# Side-chain swaps in an antibody Fv modelled against a cyanobacterial protein

The target, a peptide ABC transporter substrate-binding protein from Oscillatoria sp. FACHB-1406, or possibly one domain of it: MTTPNAPENSEKTGQLVPSPAFHPEVVKITIIGSPQAVKATIHQLHRLGFAEVTLWSPLQPTGKLNEVISLLVRKIWLR

The starting Fv: VH: EVQLVQSGAEVKKPGASVKVSCKASGYTLSSAGIYWVRQAPGQGLEWIGEIVKALDFTNFNEKFKSRATLTVDTSTSTAYLELSSLRSEDTAVYYCARSGKKNYWGQGTLVTVSS VL: DIQMTQSPSSLSASVGDRVTITCKASQNIYIFFAWFQQKPGKAPKGLIYSSSKLRSGVPSRFSGSGSGTDFTLTISSLQPEDFATYYCQQLGLFPNTFGQGTKVEIK

The site comprises target residues Q36, K39, A40, I42, H43, Q44, H46, R47, L48, V53 and T54 in helices, and G49 in a loop. Numbering is sequential along each chain rather than by an antibody convention. Every structure and binding outcome here is computed, and none is measured. The starting Fv, which has no reliable modelled pose, serves as the first lead.

## Round 1

Assuming the binder acquires heavy-chain V52→H and light-chain Y49→M, the complex is predicted to be less stable. The first swap puts a polar ring in CDR-H2, and the second replaces a framework aromatic with a flexible side chain. Neither design is placed reliably, so contacts cannot explain the loss. Both swaps are dropped.

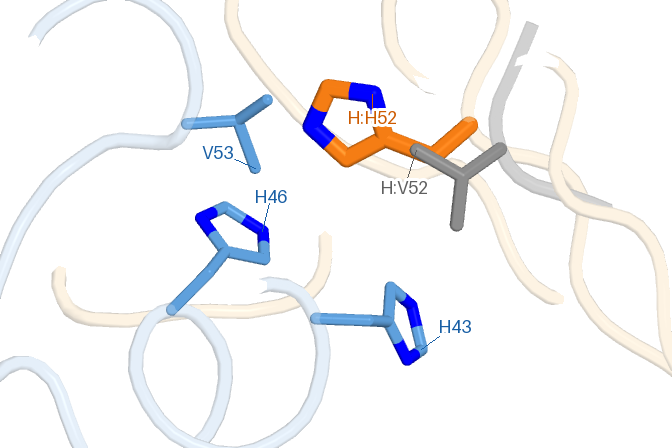
Heavy-chain V52→H with target H43, H46 and V53; in all close-ups the old side chain is gray, the new one orange and the target's residues blue. Here and below, any dashes link polar atoms that lie close in one sampled model; a bond that most other predictions lack is treated as absent in the text.

## Round 2

For light-chain F94→L, the computation gives essentially unaltered binding. This CDR-L3 position stays hydrophobic while losing its ring, but the pose remains too uncertain to assign contacts. The starting design stays in the lead.

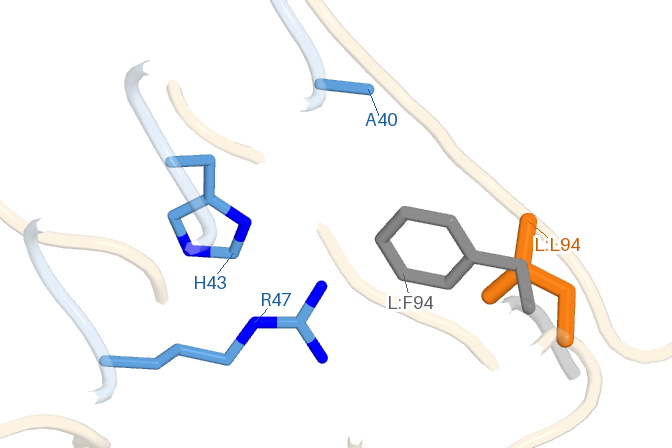
Light-chain F94→L with target A40, H43 and R47.

## Round 3

Against the current lead, heavy-chain F57→Y with light-chain S50→D likely wins on predicted binding. A credible pose emerges, with heavy-chain Y57 in CDR-H2 resting against target Q36, K39, A40 and H43. Tyrosine's broad ring and hydroxyl plausibly suit this partly polar helix face. Light-chain D50 in CDR-L2 makes no lasting contact with the target, but its contribution cannot be separated from the tyrosine's. Both are carried forward.

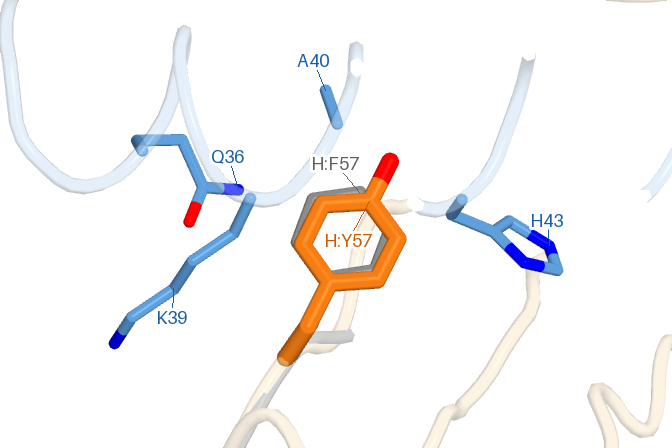
Heavy-chain F57→Y with target Q36, K39, A40 and H43.

## Round 4

The binder with heavy-chain G100→L is expected to bind more avidly than the current lead. In CDR-H3, glycine only grazes target H46 and R47, whereas leucine settles against H46. Neighbouring heavy-chain S99 also gains a hydrogen bond to target R47. The leucine may help both by covering the histidine ring and by restraining the loop, and it is kept.

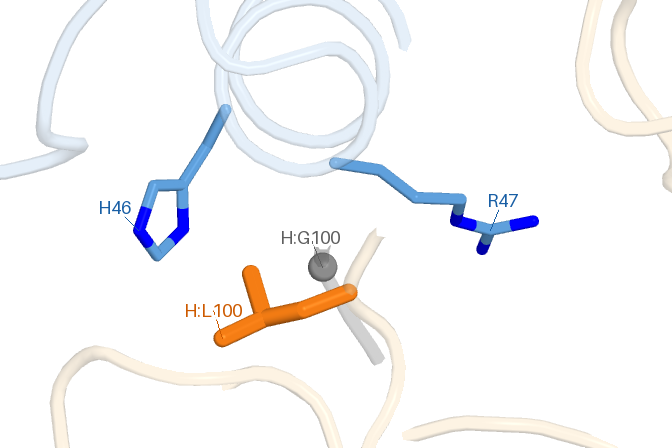
Heavy-chain G100→L with target H46 and R47.

## Round 5

With heavy-chain Y57→R and S99→N, modelled binding appears greatly diminished. The lead's tyrosine lies along target Q36, K39, A40 and H43, and its serine hydrogen-bonds to R47, but the variant has no dependable pose. Arginine may be unwelcome beside the positive target K39, and asparagine may fit poorly in the serine's place. Neither swap is retained.

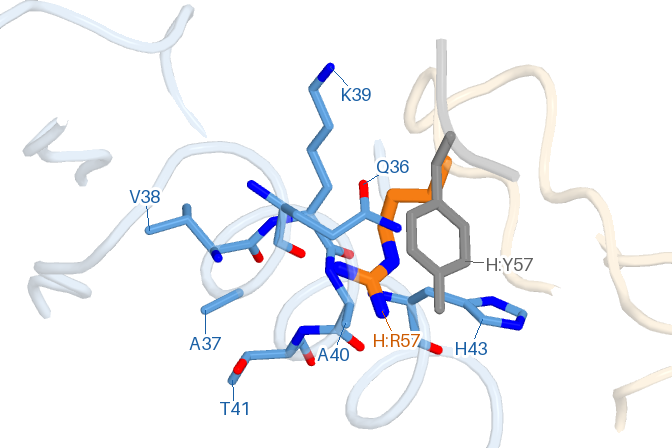
Heavy-chain Y57→R, with the variant superposed on the earlier design's pose, beside target residues including Q36, K39, A40 and H43.

## Round 6

If the binder takes on heavy-chain E50→W and Y57→R, the predicted complex is less stable. In the lead, the CDR-H2 glutamate hydrogen-bonds to target H43 and forms a salt bridge with R47. The variant gives up these bonds and the tyrosine's contacts and binds in a different modelled pose, with heavy-chain W50 skimming target P61 and heavy-chain R57 skimming target T62 and I69. Trading an acid for a base probably works against this basic site. The lead stands.

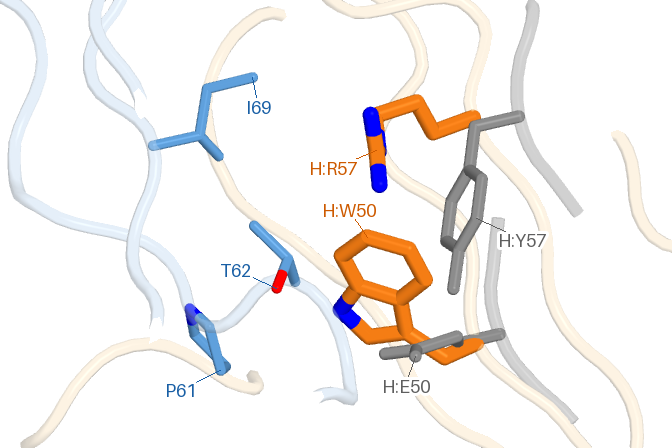
Heavy-chain Y57→R and E50→W, with the old binder superposed on the new pose, beside target P61, T62 and I69.

## Round 7

Heavy-chain A54→G with T58→N is computed to weaken binding. Both lie in CDR-H2. The glycine loses alanine's faint contact with target V53, while asparagine keeps threonine's backbone hydrogen bond to target Q36. Heavy-chain S31 even gains a backbone hydrogen bond to target H46. These contacts hardly explain the decline, though a looser loop might. Both swaps are discarded.

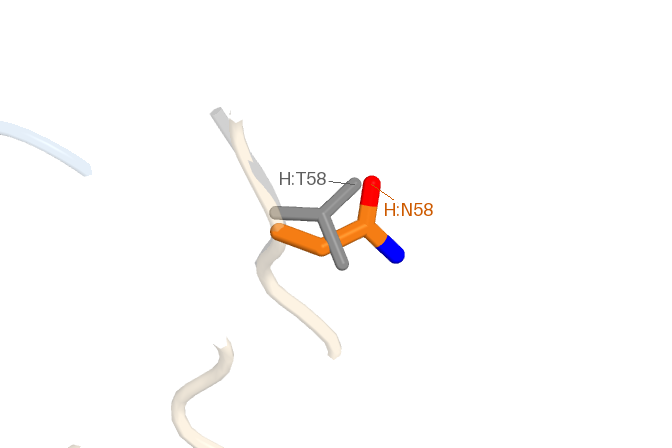
Heavy-chain T58→N, with no target residue near enough to be drawn.

## Round 8

Heavy-chain G33→H with light-chain N96→Y likely loses heavily to the current lead on predicted binding. Beforehand, the CDR-H1 glycine sits just within reach of target H43, and the CDR-L3 asparagine hydrogen-bonds to target R47. Afterwards, no trustworthy pose remains. Either new ring could crowd the interface, and neither is adopted.

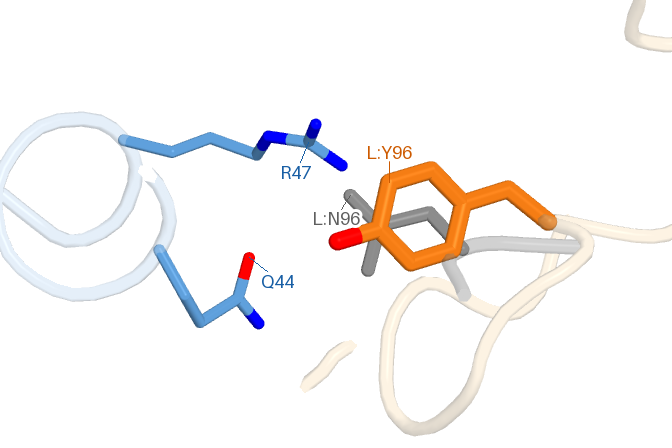
Light-chain N96→Y, with the variant superposed on the earlier design's pose, beside target Q44 and R47.

## Round 9

A binder carrying heavy-chain Y57→Q and L100→V is expected to bind far less avidly than the current lead. The swaps shrink the side chains covering target Q36, K39, A40 and H43 on one side and H46 on the other, and the model no longer places the Fv with confidence. Lost packing is a reasonable inference, although the share due to each swap is unknown. The lead is unchanged.

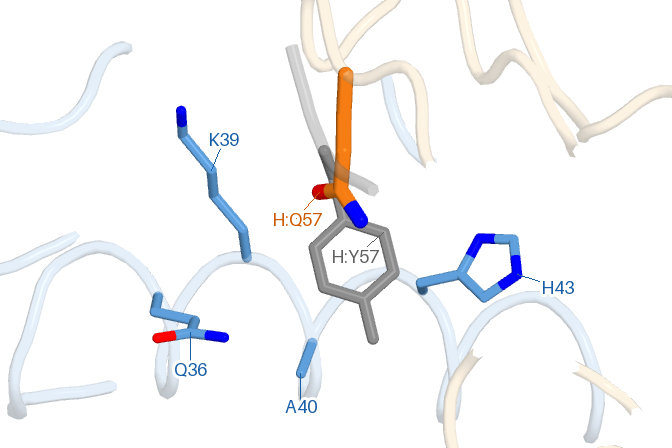
Heavy-chain Y57→Q with target Q36, K39, A40 and H43.

## Round 10

In the presence of light-chain F32→Y and N96→L, predicted binding is enhanced. In CDR-L1, tyrosine lies against target L48 just as phenylalanine does. Light-chain L96 replaces asparagine's hydrogen bond to target R47 with packing against it, and heavy-chain S99 also loses its bond to that residue. Arginine's long side chain offers surface for nonpolar contact, which may offset these losses, but the tyrosine could contribute too. Both swaps enter the lead.

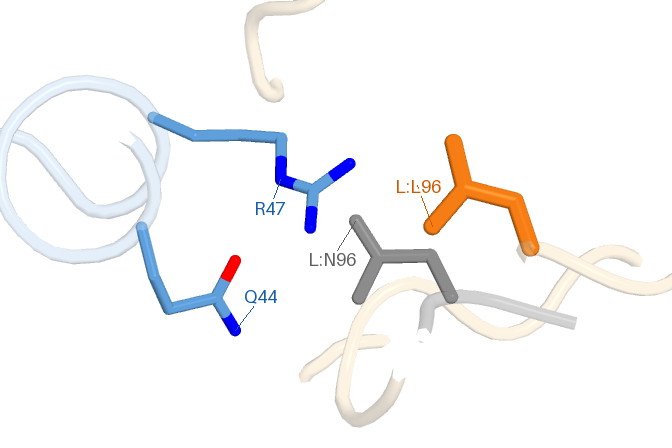
Light-chain N96→L with target Q44 and R47.

## Round 11

Should the binder acquire heavy-chain G33→S, the complex is predicted to be much less stable. Where glycine merely brushes target H43, serine presses against it and forms a hydrogen bond, and heavy-chain D56 gains a salt bridge with target K39. However, heavy-chain L100 leaves target H46, heavy-chain K101 loses its backbone-to-backbone bond with target R47, and light-chain L91 loses its backbone bond to target Q44. Even a small side chain here seems to lever the helix away from the CDR3 loops. Glycine stays.

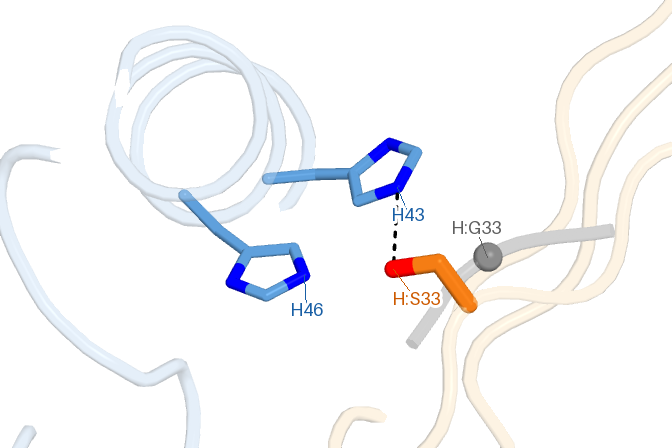
Heavy-chain G33→S with target H43 and H46.

## Round 12

For heavy-chain V52→A with L100→G, the calculation gives much weaker binding. In the lead, valine rests against target H43 and leucine against target H46. With both cut back, the pose becomes uncertain. Uncovering both histidines at once may leave too little nonpolar contact, and the pair is rejected.

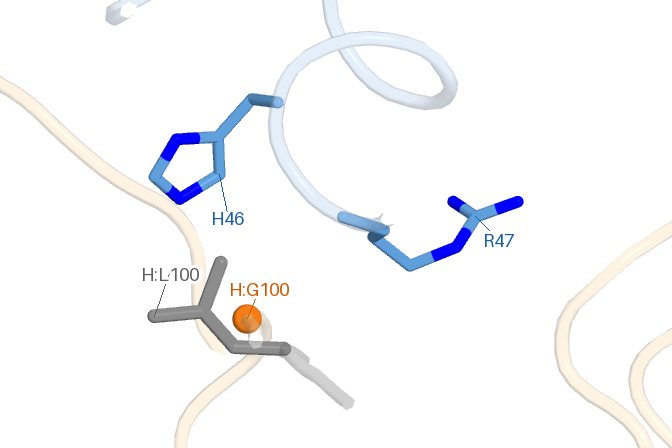
Heavy-chain L100→G with target H46 and R47.

## Round 13

Against the current lead, heavy-chain L100→G with light-chain L96→D likely ties on predicted binding. The glycine gives up leucine's contact with target H46 and only grazes R47. The aspartate exchanges packing against target R47 for a salt bridge, and heavy-chain S99 now leans on that arginine. These gains may compensate for the missing heavy-chain leucine, which is evidently dispensable in this combination. The lead keeps both leucines.

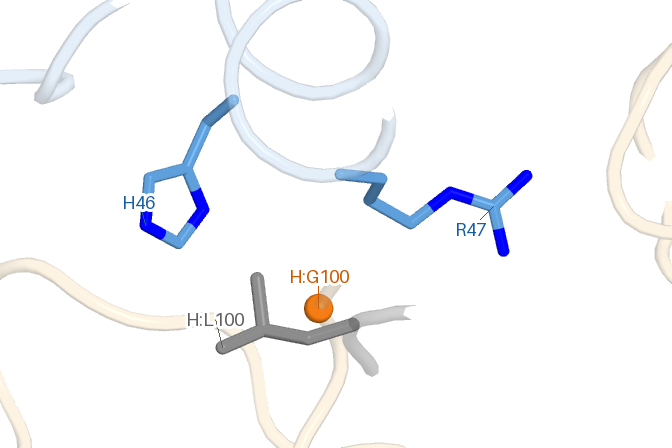
Heavy-chain L100→G with target H46 and R47.

## Round 14

With heavy-chain S99→Y and L100→W, the binder should bind far less avidly than the current lead, according to the prediction. Tyrosine trades serine's hydrogen bond to target H43 for packing against H43 and R47, and tryptophan extends leucine's H46 contact to target G49. Meanwhile, heavy-chain E50 stops packing against target H43, and heavy-chain K101 loses its backbone pairing with target R47. The added bulk probably displaces the helix. Neither swap is kept.

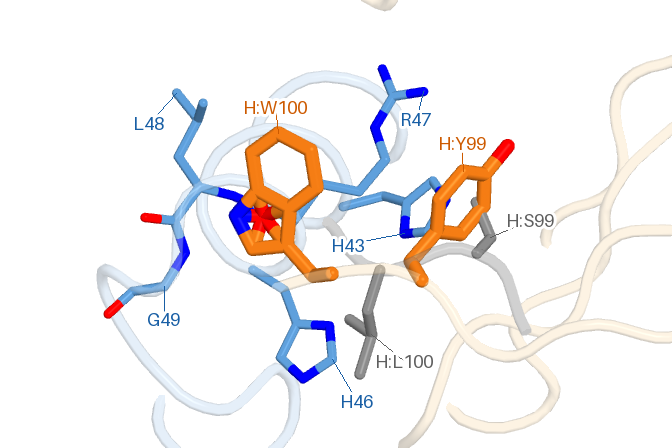
Heavy-chain L100→W and S99→Y with target H43, H46, R47, L48 and G49.

## Round 15

Given light-chain G92→L and F94→I, modelled binding appears enhanced. In CDR-L3, a glycine with only marginal contact to target Q44 becomes a leucine with backbone hydrogen bonds to Q44 and R47. Isoleucine just reaches target R47, whereas phenylalanine lies against both H43 and R47. Heavy-chain E50 regains a salt bridge with target R47, while light-chain L91 loses its backbone bond to target Q44. The pair may reseat the loop around the arginine, and both are carried forward.

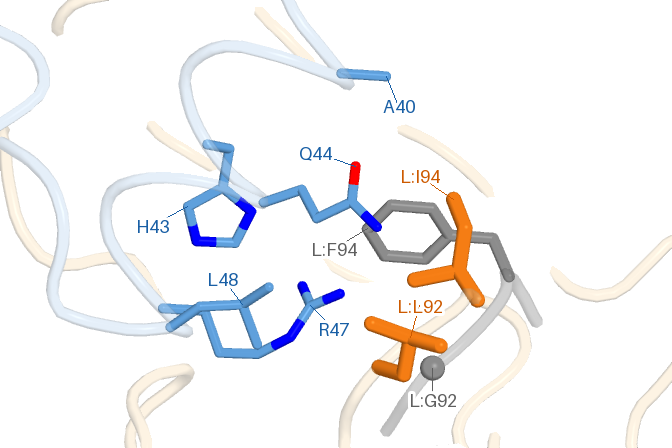
Light-chain F94→I and G92→L with target A40, H43, Q44, R47 and L48.

## Round 16

Assuming heavy-chain S99→T and light-chain L93→Y, the predicted complex is about as stable as before. Threonine keeps serine's side-chain hydrogen bond to target H43 but not the backbone one. In CDR-L3, tyrosine is as peripheral to target Q44 and R47 as leucine, and light-chain L92 gains contact with target L48. These modest changes may cancel out, and the lead is retained.

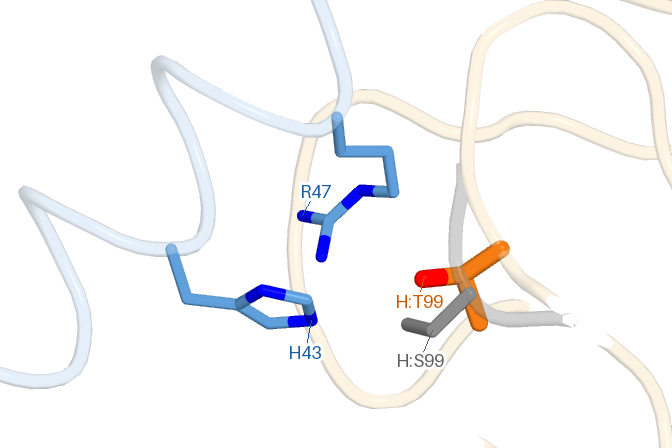
Heavy-chain S99→T with target H43 and R47.

## The final design

The best design comes from round 15 and is predicted to bind far better than the start, with a confidently modelled interface. It carries heavy-chain F57→Y and G100→L, and light-chain F32→Y, S50→D, G92→L, F94→I and N96→L.

Final sequence: VH: EVQLVQSGAEVKKPGASVKVSCKASGYTLSSAGIYWVRQAPGQGLEWIGEIVKALDYTNFNEKFKSRATLTVDTSTSTAYLELSSLRSEDTAVYYCARSLKKNYWGQGTLVTVSS VL: DIQMTQSPSSLSASVGDRVTITCKASQNIYIYFAWFQQKPGKAPKGLIYDSSKLRSGVPSRFSGSGSGTDFTLTISSLQPEDFATYYCQQLLLIPLTFGQGTKVEIK

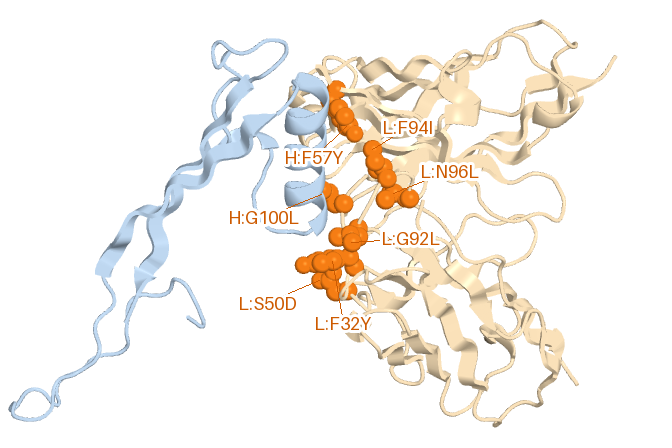
The final complex, with the target pale blue, the binder pale orange and side chains that differ from the start as orange spheres.

## What this target wants from a binder

The predictions favor a close fit around target H43 and R47. Heavy-chain E50 supplies an acid for the arginine and, with heavy-chain V52, lies against the histidine. A small hydroxyl side chain at heavy-chain 99 hydrogen-bonds to H43. Light-chain L91 and L96 give R47 aliphatic cover, and aspartate at light-chain 96 is a possible alternative, seen only alongside another swap.

Around this core, the models favor tyrosine at heavy-chain 57 along target Q36, K39, A40 and H43, with heavy-chain L55 covering target K39, I42, H43 and V53. Leucine at heavy-chain 100 suits target H46, and an aromatic ring at light-chain 32 meets target L48. Loop shape also appears to matter, since backbone hydrogen bonds link heavy-chain D56 to target K39, heavy-chain T58 to Q36, heavy-chain K101 and light-chain L91 to R47, and light-chain L92 to Q44 and R47.

The clearest thing to avoid is a side chain at heavy-chain 33, where even serine is heavily penalized in the prediction. On the evidence of paired swaps, the models also disfavor arginine or glutamine at heavy-chain 57, large rings at heavy-chain 99 and 100 together, and trimming the cover of both target histidines. A new local contact is a poor trade if it costs the backbone bonds holding the helix.